The starting design is a 125-residue nanobody that finds no well-defined position on its target, a MarR family winged helix-turn-helix transcriptional regulator from Ezakiella. All structures and binding effects described here are predicted by computer rather than measured at the bench.

Target sequence: MNDKKFNDDIVEIEEYIRYLDWKIRLKGRTILADEDITPLQFYALQMIKYQNGKATPKYLTNLLKIAPSTVSDMIRKMEETGYIKKEVTEYDKRSFYIDVTDKGNRVIDDVIEERHKFLQKCLADESDQEIEKIREGLKHLYEVLKKQ

Starting nanobody: QVQLQESGGGLVQAGGSLRLSCAASGRTSPASTMGWFRKAPGKEREFVAAIKGLLGATYYADSVKGRFAFSRDNAKNTVYLQMNSLKPEDTAVYYCVAELVYSSGYYEPEKYQYWGQGTQVTVSS

Predicted structure:
């Protein structure tokens, strides 16, 4: 067929990413089931952590593409349940940064550890060379996409 | 095999600043956790800061939060600890560390596989 819009490699790469993302994200569901946090809130929690104490409500609005009032409700709930804390600035007490609490850090770490355990089990019979091929291919794609 | 080389220590007056560097050589991963610990005479090794994962989540001991900033330059395989508003109680040998055994143990010195030789930071009154 001469009329393919994308070559087979592009199609396959996207399908692998989509399946692998799904498979990995399923790991940790039992951790989250014991917590008072929704999947959307957990995603937000991780993104707040990667802002290293500089997350704002505006950042979350832009990230999540949802209404500012919905972001405000989410922040209030996550603070009430102990996953985040607000830190006001000395210059403007109407504005604040959002940071992850020790409880929030622990939940993130527990979920990630479950994903590591899963990968370790799945890769247990692979040689060091096979594991390195997987890692280097993923690293290369990561570096290409990071530039966007 | 990872080797860590610290630099940038020295003598500074209280309120001053220093920037520590730690160059890593050998096989390193941008996803590996790197950190700083410090040891003052008569005290146990104390967690100072860590940078974790590809996205660079940072963690700080309460005693240094707001004064120290940890950063990473993956192109140079080097991490930096910017130390501002230094106090006499910050005086210690500072150690660069790498390769955390478990994701949740970044503040525990026994959880790191590789250690640098240390660099002395002395803060005078």
């Amino acid at each position: 067929m001469n009329d393919k819009k994308f070559n087979d490699d592009i199609v396959e790469i996207e399908e692998y990413i989509r399946y692998l993302d799904w498979k990995i994200r399923l790991k940790g569901r039992t951790i989250l089931a014991d917590e008072d946090i929704t999947p959307l809130q957990f995603y937000a929690l991780q993104m707040i952590k990667y802002q290293n104490g500089k997350a704002t409500p505006k950042y979350l609005t832009n990230l999540l593409k949802i209404a500012p009032s919905t972001v405000s409700d989410m922040i209030r709930k996550m603070e009430e349940t102990g996953y985040i804390k607000k830190e006001v600035t000395e210059y403007d007490k109407r504005s604040f940064y959002i940071d992850v609490t020790d409880k929030g850090n622990r939940v993130i770490d527990d979920v990630i550890e479950e994903r590591h355990k899963f990968l370790q089990k799945c890769l247990a019979d692979e040689s060091d060379q096979e594991i390195e091929k997987i890692r280097e291919g993923l690293k290369h794609l990561y570096e290409v996409l990071k530039k966007q | 095999q990872v080797q860590l080389q610290e630099s940038g220590g020295g003598l500074v007056q209280a309120g001053g600043s220093l920037r520590l560097s730690c160059a890593a050589s050998g096989r390193t991963s941008p996803a590996s956790t790197m950190g700083w610990f410090r040891k003052a005479p008569g005290k146990e090794r104390e967690f100072v800061a860590a940078i974790k994962g590809l996205l660079g989540a940072t963690y700080y001991a309460d005693s240094v939060k707001g004064r120290f900033a940890f950063s990473r330059d993956n192109a140079k395989n080097t991490v930096y600890l910017q130390m501002n508003s230094l106090k006499p109680e910050d005086t210690a040998v500072y150690y660069c560390v790498a390769e955390l055994v478990y994701s949740s143990g970044y503040y525990e010195p026994e959880k790191y596989q590789y250690w640098g030789q240390g660099t002395q930071v002395t803060v005078s009154s």

Residues are numbered sequentially along each chain, not by an antibody scheme. Each variant is made from, and compared with, the current lead, which is initially the starting nanobody.

## K52I in CDR2

K52I underperforms the starting design in silico. It replaces a flexible, positive side chain with a branched hydrocarbon, but neither design has a reliable pose from which to explain the loss.

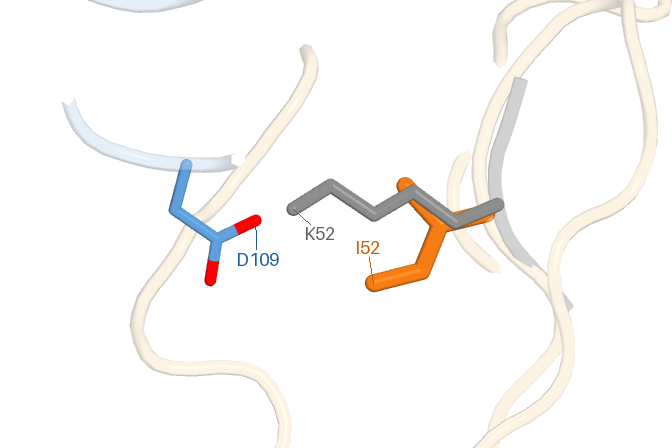
K52I near target Asp109, with the old side chain in gray, the new one in orange and the target in blue. Dashes in these pictures mark polar contacts in a single prediction; the text counts only contacts that most of the models share.

## L54M in CDR2

L54M also underperforms. Methionine keeps the position hydrophobic while adding length and flexibility, and the binder's placement remains unresolved.

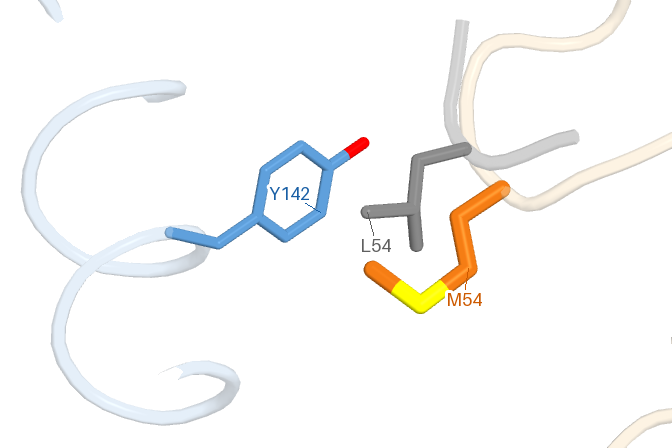
L54M beside target Tyr142.

## P30S in CDR1

With P30S, computed performance is essentially unchanged. Serine lifts proline's restraint on the backbone but makes no lasting contact with the target. The current lead keeps Pro30.

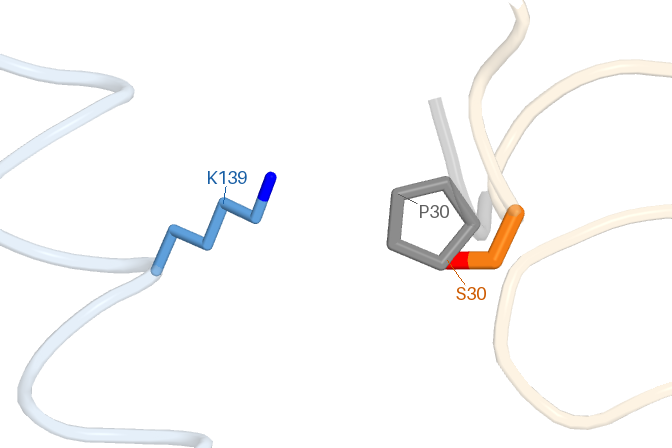
P30S with target Lys139.

## Y59Q/Y106R in CDR2 and CDR3

The Y59Q/Y106R variant underperforms in silico. Two aromatic rings give way to an amide and a positive charge, and without a dependable pose their effects cannot be traced.

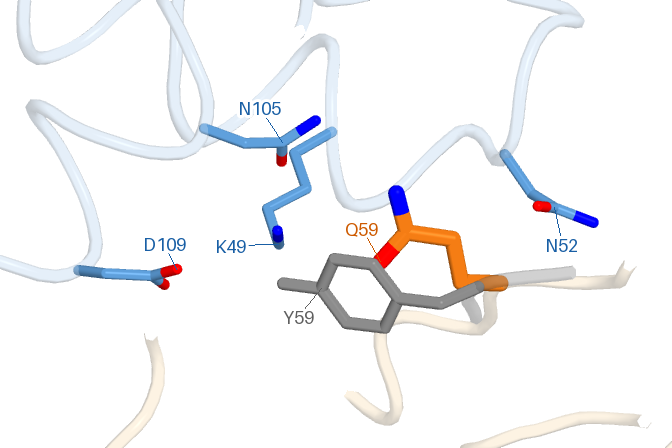
Y59Q among target Lys49, Asn52, Asn105 and Asp109.

## S103Y in CDR3

S103Y underperforms the current lead. A bulky ring may be hard to accommodate in place of serine, though the modelled complex is too uncertain to show this.

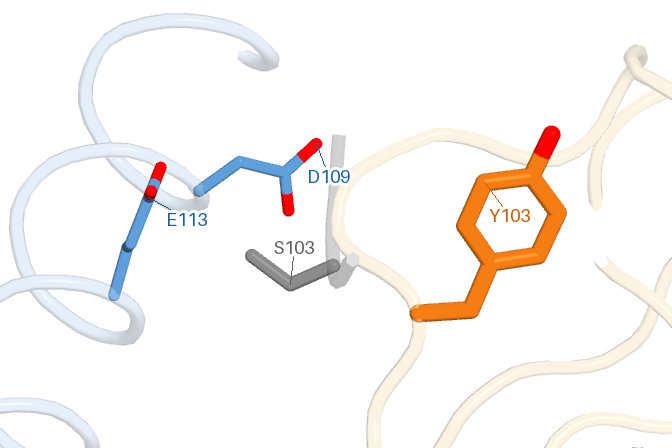
S103Y near target Asp109 and Glu113.

## L54D/L55F/A57Q in CDR2

In combination, L54D/L55F/A57Q underperform in silico. The loop acquires a negative charge, an aromatic ring and an amide at once, yet the binder remains unsettled. No single mutation can be blamed.

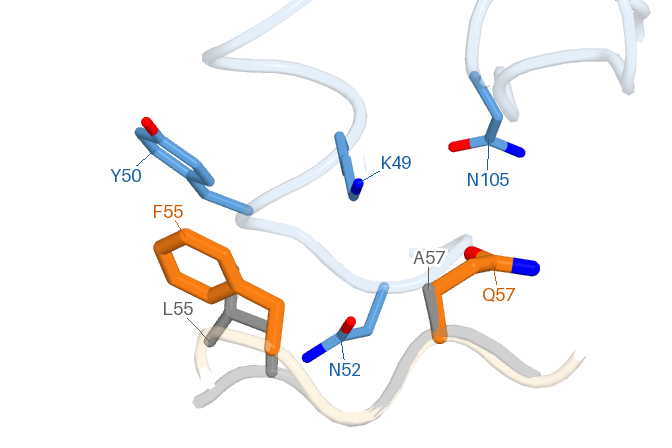
L55F and A57Q near target Lys49, Tyr50, Asn52 and Asn105, with the old binder overlaid on the new pose.

## A57I in CDR2

A57I yields another underperforming variant. Enlarging alanine's methyl group adds hydrophobic surface without establishing a pose, so the cause stays open.

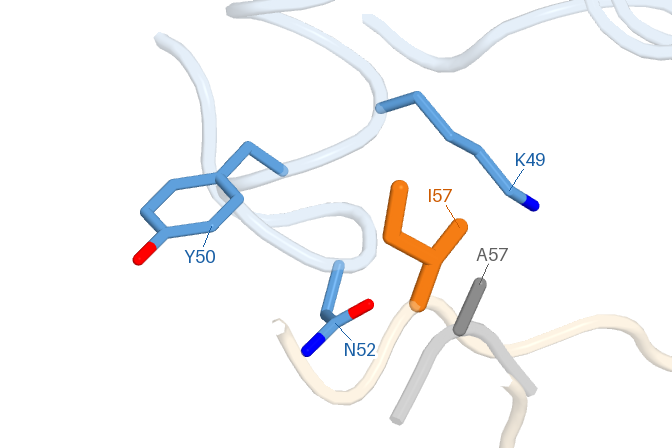
A57I beside target Lys49, Tyr50 and Asn52.

## R27W in CDR1

R27W underperforms in silico. Trading a positive charge for a large indole ring leaves the orientation undefined, and the starting design remains the current lead.

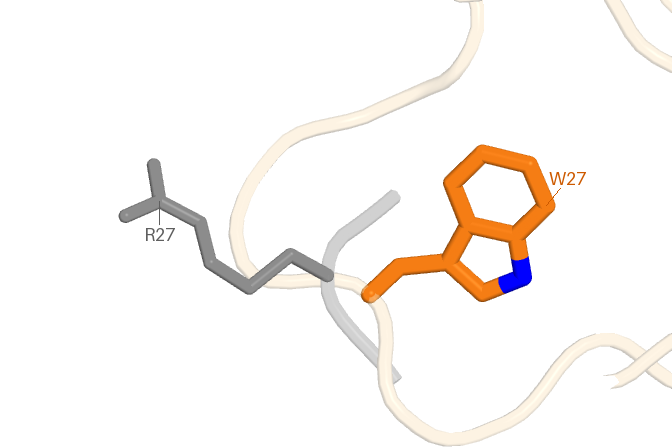
R27W with the old binder overlaid on the new pose and no target residue near enough to draw.

## S103A/S104H in CDR3

S103A/S104H outperforms the starting design in silico and becomes the current lead. The binder now takes a defined pose, in which its His104 rests against target Glu113 and His116 and hydrogen-bonds to the latter. Binder Ala103 has no persistent partner.

Histidine offers both a flat surface and hydrogen-bonding nitrogens, which plausibly suits this polar stretch of helix, although the two mutations are not tested apart. In this pose, binder Leu55 also meets target Tyr50, and binder Pro30 lies against target Tyr142.

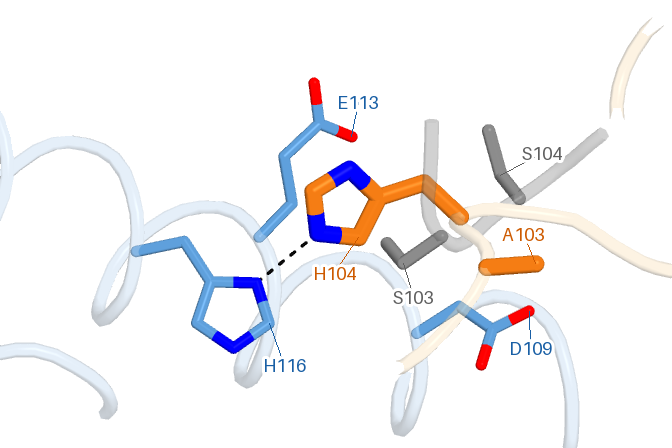
S103A and S104H with target Asp109, Glu113 and His116.

## L55P/Y102N/Y106W in CDR2 and CDR3

L55P/Y102N/Y106W underperforms by a wide margin, and the defined pose is lost. Before mutation, binder Leu55 contacts target Tyr50, while binder Tyr102 hydrogen-bonds to target Asp109 and leans on Ile112 and His116 of that helix. Binder Tyr106 only grazes the surface. Proline and asparagine may remove useful nonpolar contact, and tryptophan may crowd the interface, but their shares are unknown.

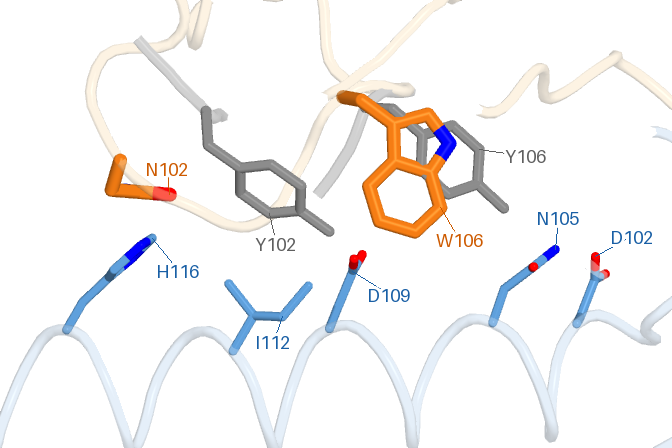
Y102N and Y106W, overlaid on the earlier pose, near target Asp102, Asn105, Asp109, Ile112 and His116.

## G105L/Y106Q in CDR3

G105L/Y106Q performs about level with the current lead and is not retained. Binder Leu105 forms a backbone hydrogen bond to target Asp109, which glycine only brushes, while Gln106 loses tyrosine's faint contacts. Binder Ala103 gains packing against target Ile112 and Glu113, and binder His104 against target Asp110.

In exchange, binder Pro30 leaves target Tyr142, and binder Tyr102 releases target Asp109 and Ile112. The gains and losses appear to cancel.

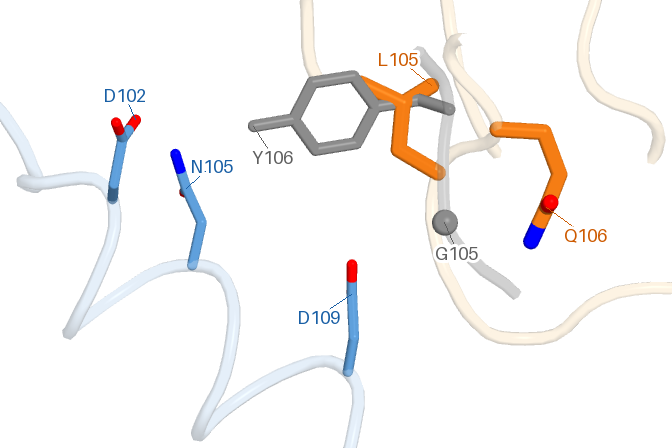
G105L and Y106Q beside target Asp102, Asn105 and Asp109.

## Y59D in CDR2

On its own, Y59D greatly underperforms in silico. Binder Tyr59 lies against target Lys49 and Asn105, whereas the aspartate variant has no reliable pose. A carboxylate might seem a good partner for lysine, but it lacks the ring's reach and surface, and it may be repelled by nearby target Asp109. The result suggests that aromatic packing matters here.

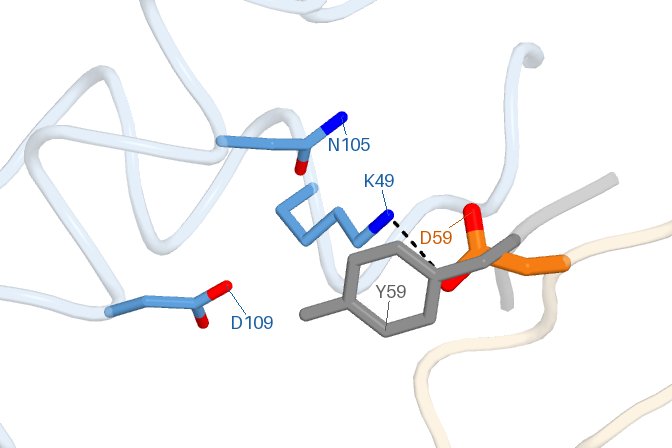
Y59D with target Lys49, Asn105 and Asp109.

## R27Y/Y59H/Y102M across the CDRs

The R27Y/Y59H/Y102M variant underperforms severely and cannot be placed with confidence. Replacing binder Arg27 removes a positive charge close to target Arg135, which should ease repulsion. Any such benefit is apparently outweighed, perhaps because both interface tyrosines, binder Tyr59 and Tyr102, give way to smaller side chains.

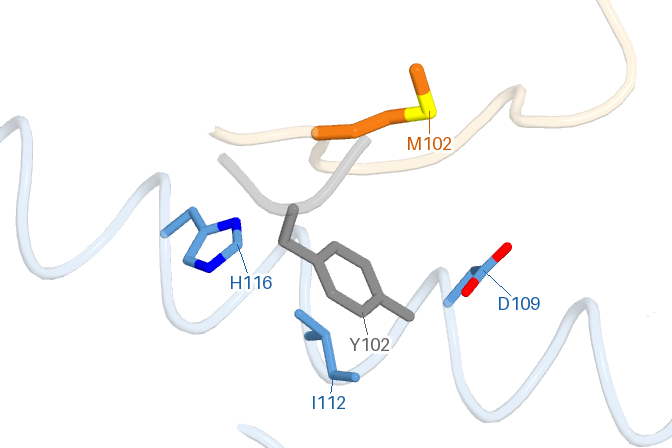
Y102M, overlaid on the earlier pose, near target Asp109, Ile112 and His116.

## L55F in CDR2

L55F outperforms the current lead in silico and is carried forward. Like leucine, binder Phe55 sits against target Tyr50, and its ring probably makes a better match for that aromatic surface. The gain comes even though binder Ala57 loses contact with the same tyrosine. L55F also belongs to the earlier unsuccessful CDR2 triple, so a mutation discarded in one setting can help in another.

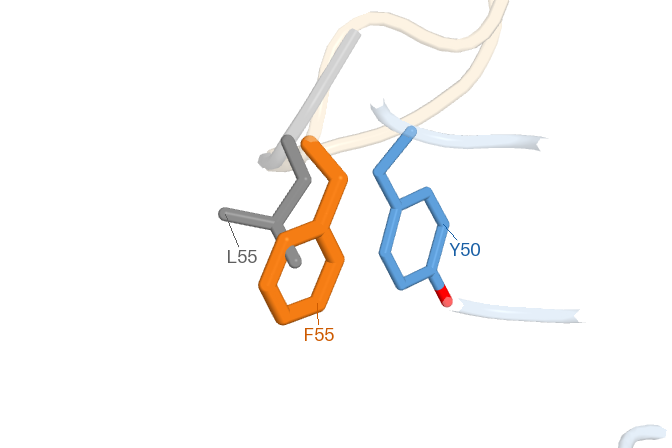
L55F beside target Tyr50.

## L54V/E99G/Y102F in CDR2 and CDR3

Together, L54V/E99G/Y102F outperform the current lead, and all three are kept. The pose shifts. Binder Val54 preserves leucine's contact with target Tyr142, and position 99 has no stable partner before or after. Lacking a hydroxyl, binder Phe102 gives up the hydrogen bond to target Asp109, and it packs against target His116 instead of Ile112.

Binder Lys52 loses its salt bridge to target Asp109, but framework Lys65 leaves the like-charged target Lys85 and pairs with target Asp102. Binder Ala103 gains contact with target Glu113, while binder Asp62 comes close to target Asp102, a possible repulsion. The benefit may come from this overall reseating and cannot be assigned to one mutation.

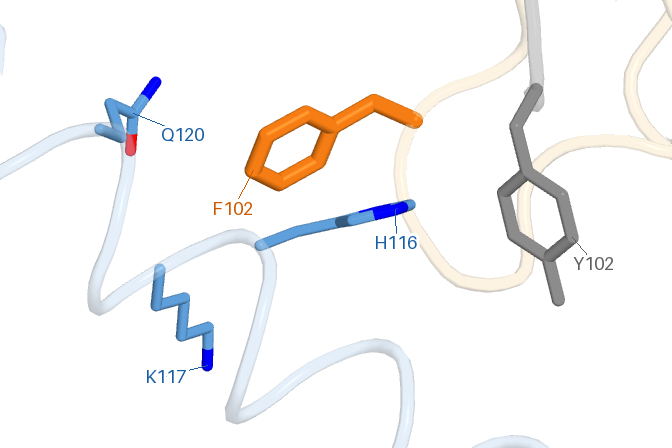
Y102F near target His116, Lys117 and Gln120, with the old binder overlaid on the new pose.

## F55Y/V101H in CDR2 and CDR3

F55Y/V101H markedly underperforms in silico. Binder Tyr55 still meets target Tyr50, but binder His101 does not keep valine's light touch on target His116. Binder Phe102 also loses that histidine. The salt bridge from binder Lys65 to target Asp102 disappears, along with the adjacent repulsion, and the one from binder Lys52 to target Asp109 returns. Either mutation may therefore be undoing part of the previous rearrangement.

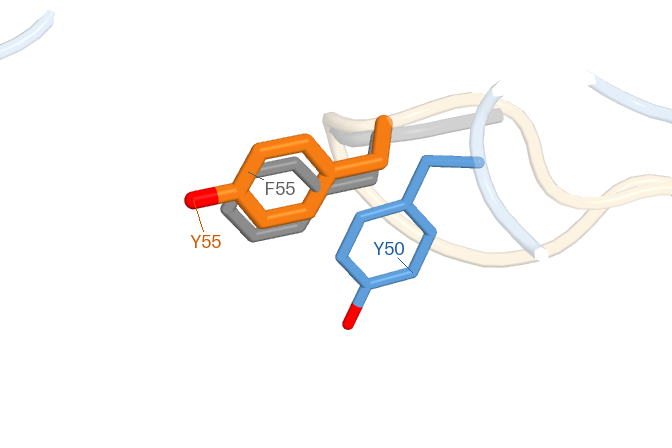
F55Y beside target Tyr50.

## F55D/H104W in CDR2 and CDR3

With F55D/H104W, the binder underperforms heavily and no longer settles into a pose. In the current lead, His104 nestles among target Asp109, Asp110 and Glu113, hydrogen-bonding to the last two. Tryptophan is bulkier and has only one ring nitrogen, while aspartate at binder position 55 removes an aromatic partner of target Tyr50. Either or both could account for the loss.

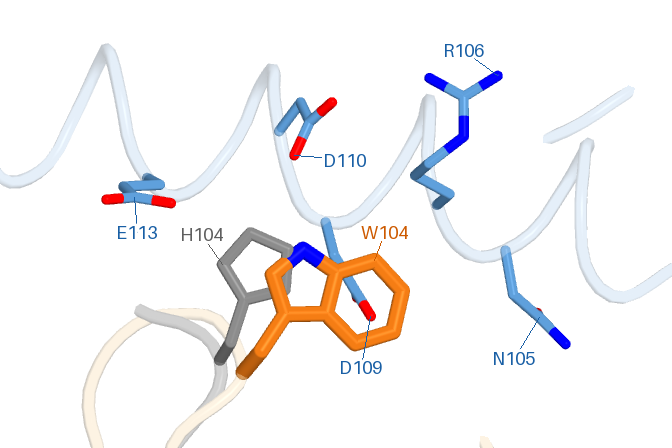
H104W, overlaid on the earlier pose, among target Asn105, Arg106, Asp109, Asp110 and Glu113.

## The resulting design

The best design carries L54V/L55F/E99G/Y102F/S103A/S104H. It far outperforms the starting nanobody in silico, though its interface is predicted with only moderate confidence.

Final nanobody: QVQLQESGGGLVQAGGSLRLSCAASGRTSPASTMGWFRKAPGKEREFVAAIKGVFGATYYADSVKGRFAFSRDNAKNTVYLQMNSLKPEDTAVYYCVAGLVFAHGYYEPEKYQYWGQGTQVTVSS

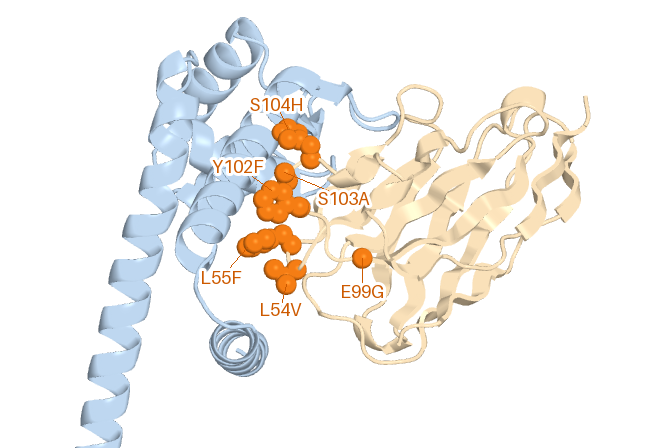
The whole final complex, with the target in pale blue, the binder in pale orange and side chains that differ from the start as orange spheres.

Along the target's acidic helix, the predictions favor a CDR3 that combines packing with hydrogen bonding. Binder His104 engages target Asp109, Asp110 and Glu113, and binder Tyr106 hydrogen-bonds to target Asp109. The binder's small Ala103 fits against target Glu113, with its backbone bonding to target His116, which also receives the ring of binder Phe102. Support for these CDR3 choices comes from combined mutations.

The clearest single-mutation evidence favors aromatic residues in CDR2: Phe55 against target Tyr50 and Tyr59 against target Lys49. Between them, binder Gly56 and Thr58 hydrogen-bond to target Asn52, and binder Ala57 contacts target Lys49 and Tyr50. The binder's compact, nonpolar Pro30 and Val54 cover target Tyr142, while framework Lys65 supplies a positive partner for target Asp102.

The predictions disfavor aspartate at binder position 59, as well as combinations that strip the ring from 102, put proline or aspartate at 55, or enlarge 104 to tryptophan. Even keeping a ring at 55 is no guarantee, as F55Y/V101H shows, so they favor changes that leave the CDR2 and CDR3 contacts in place together.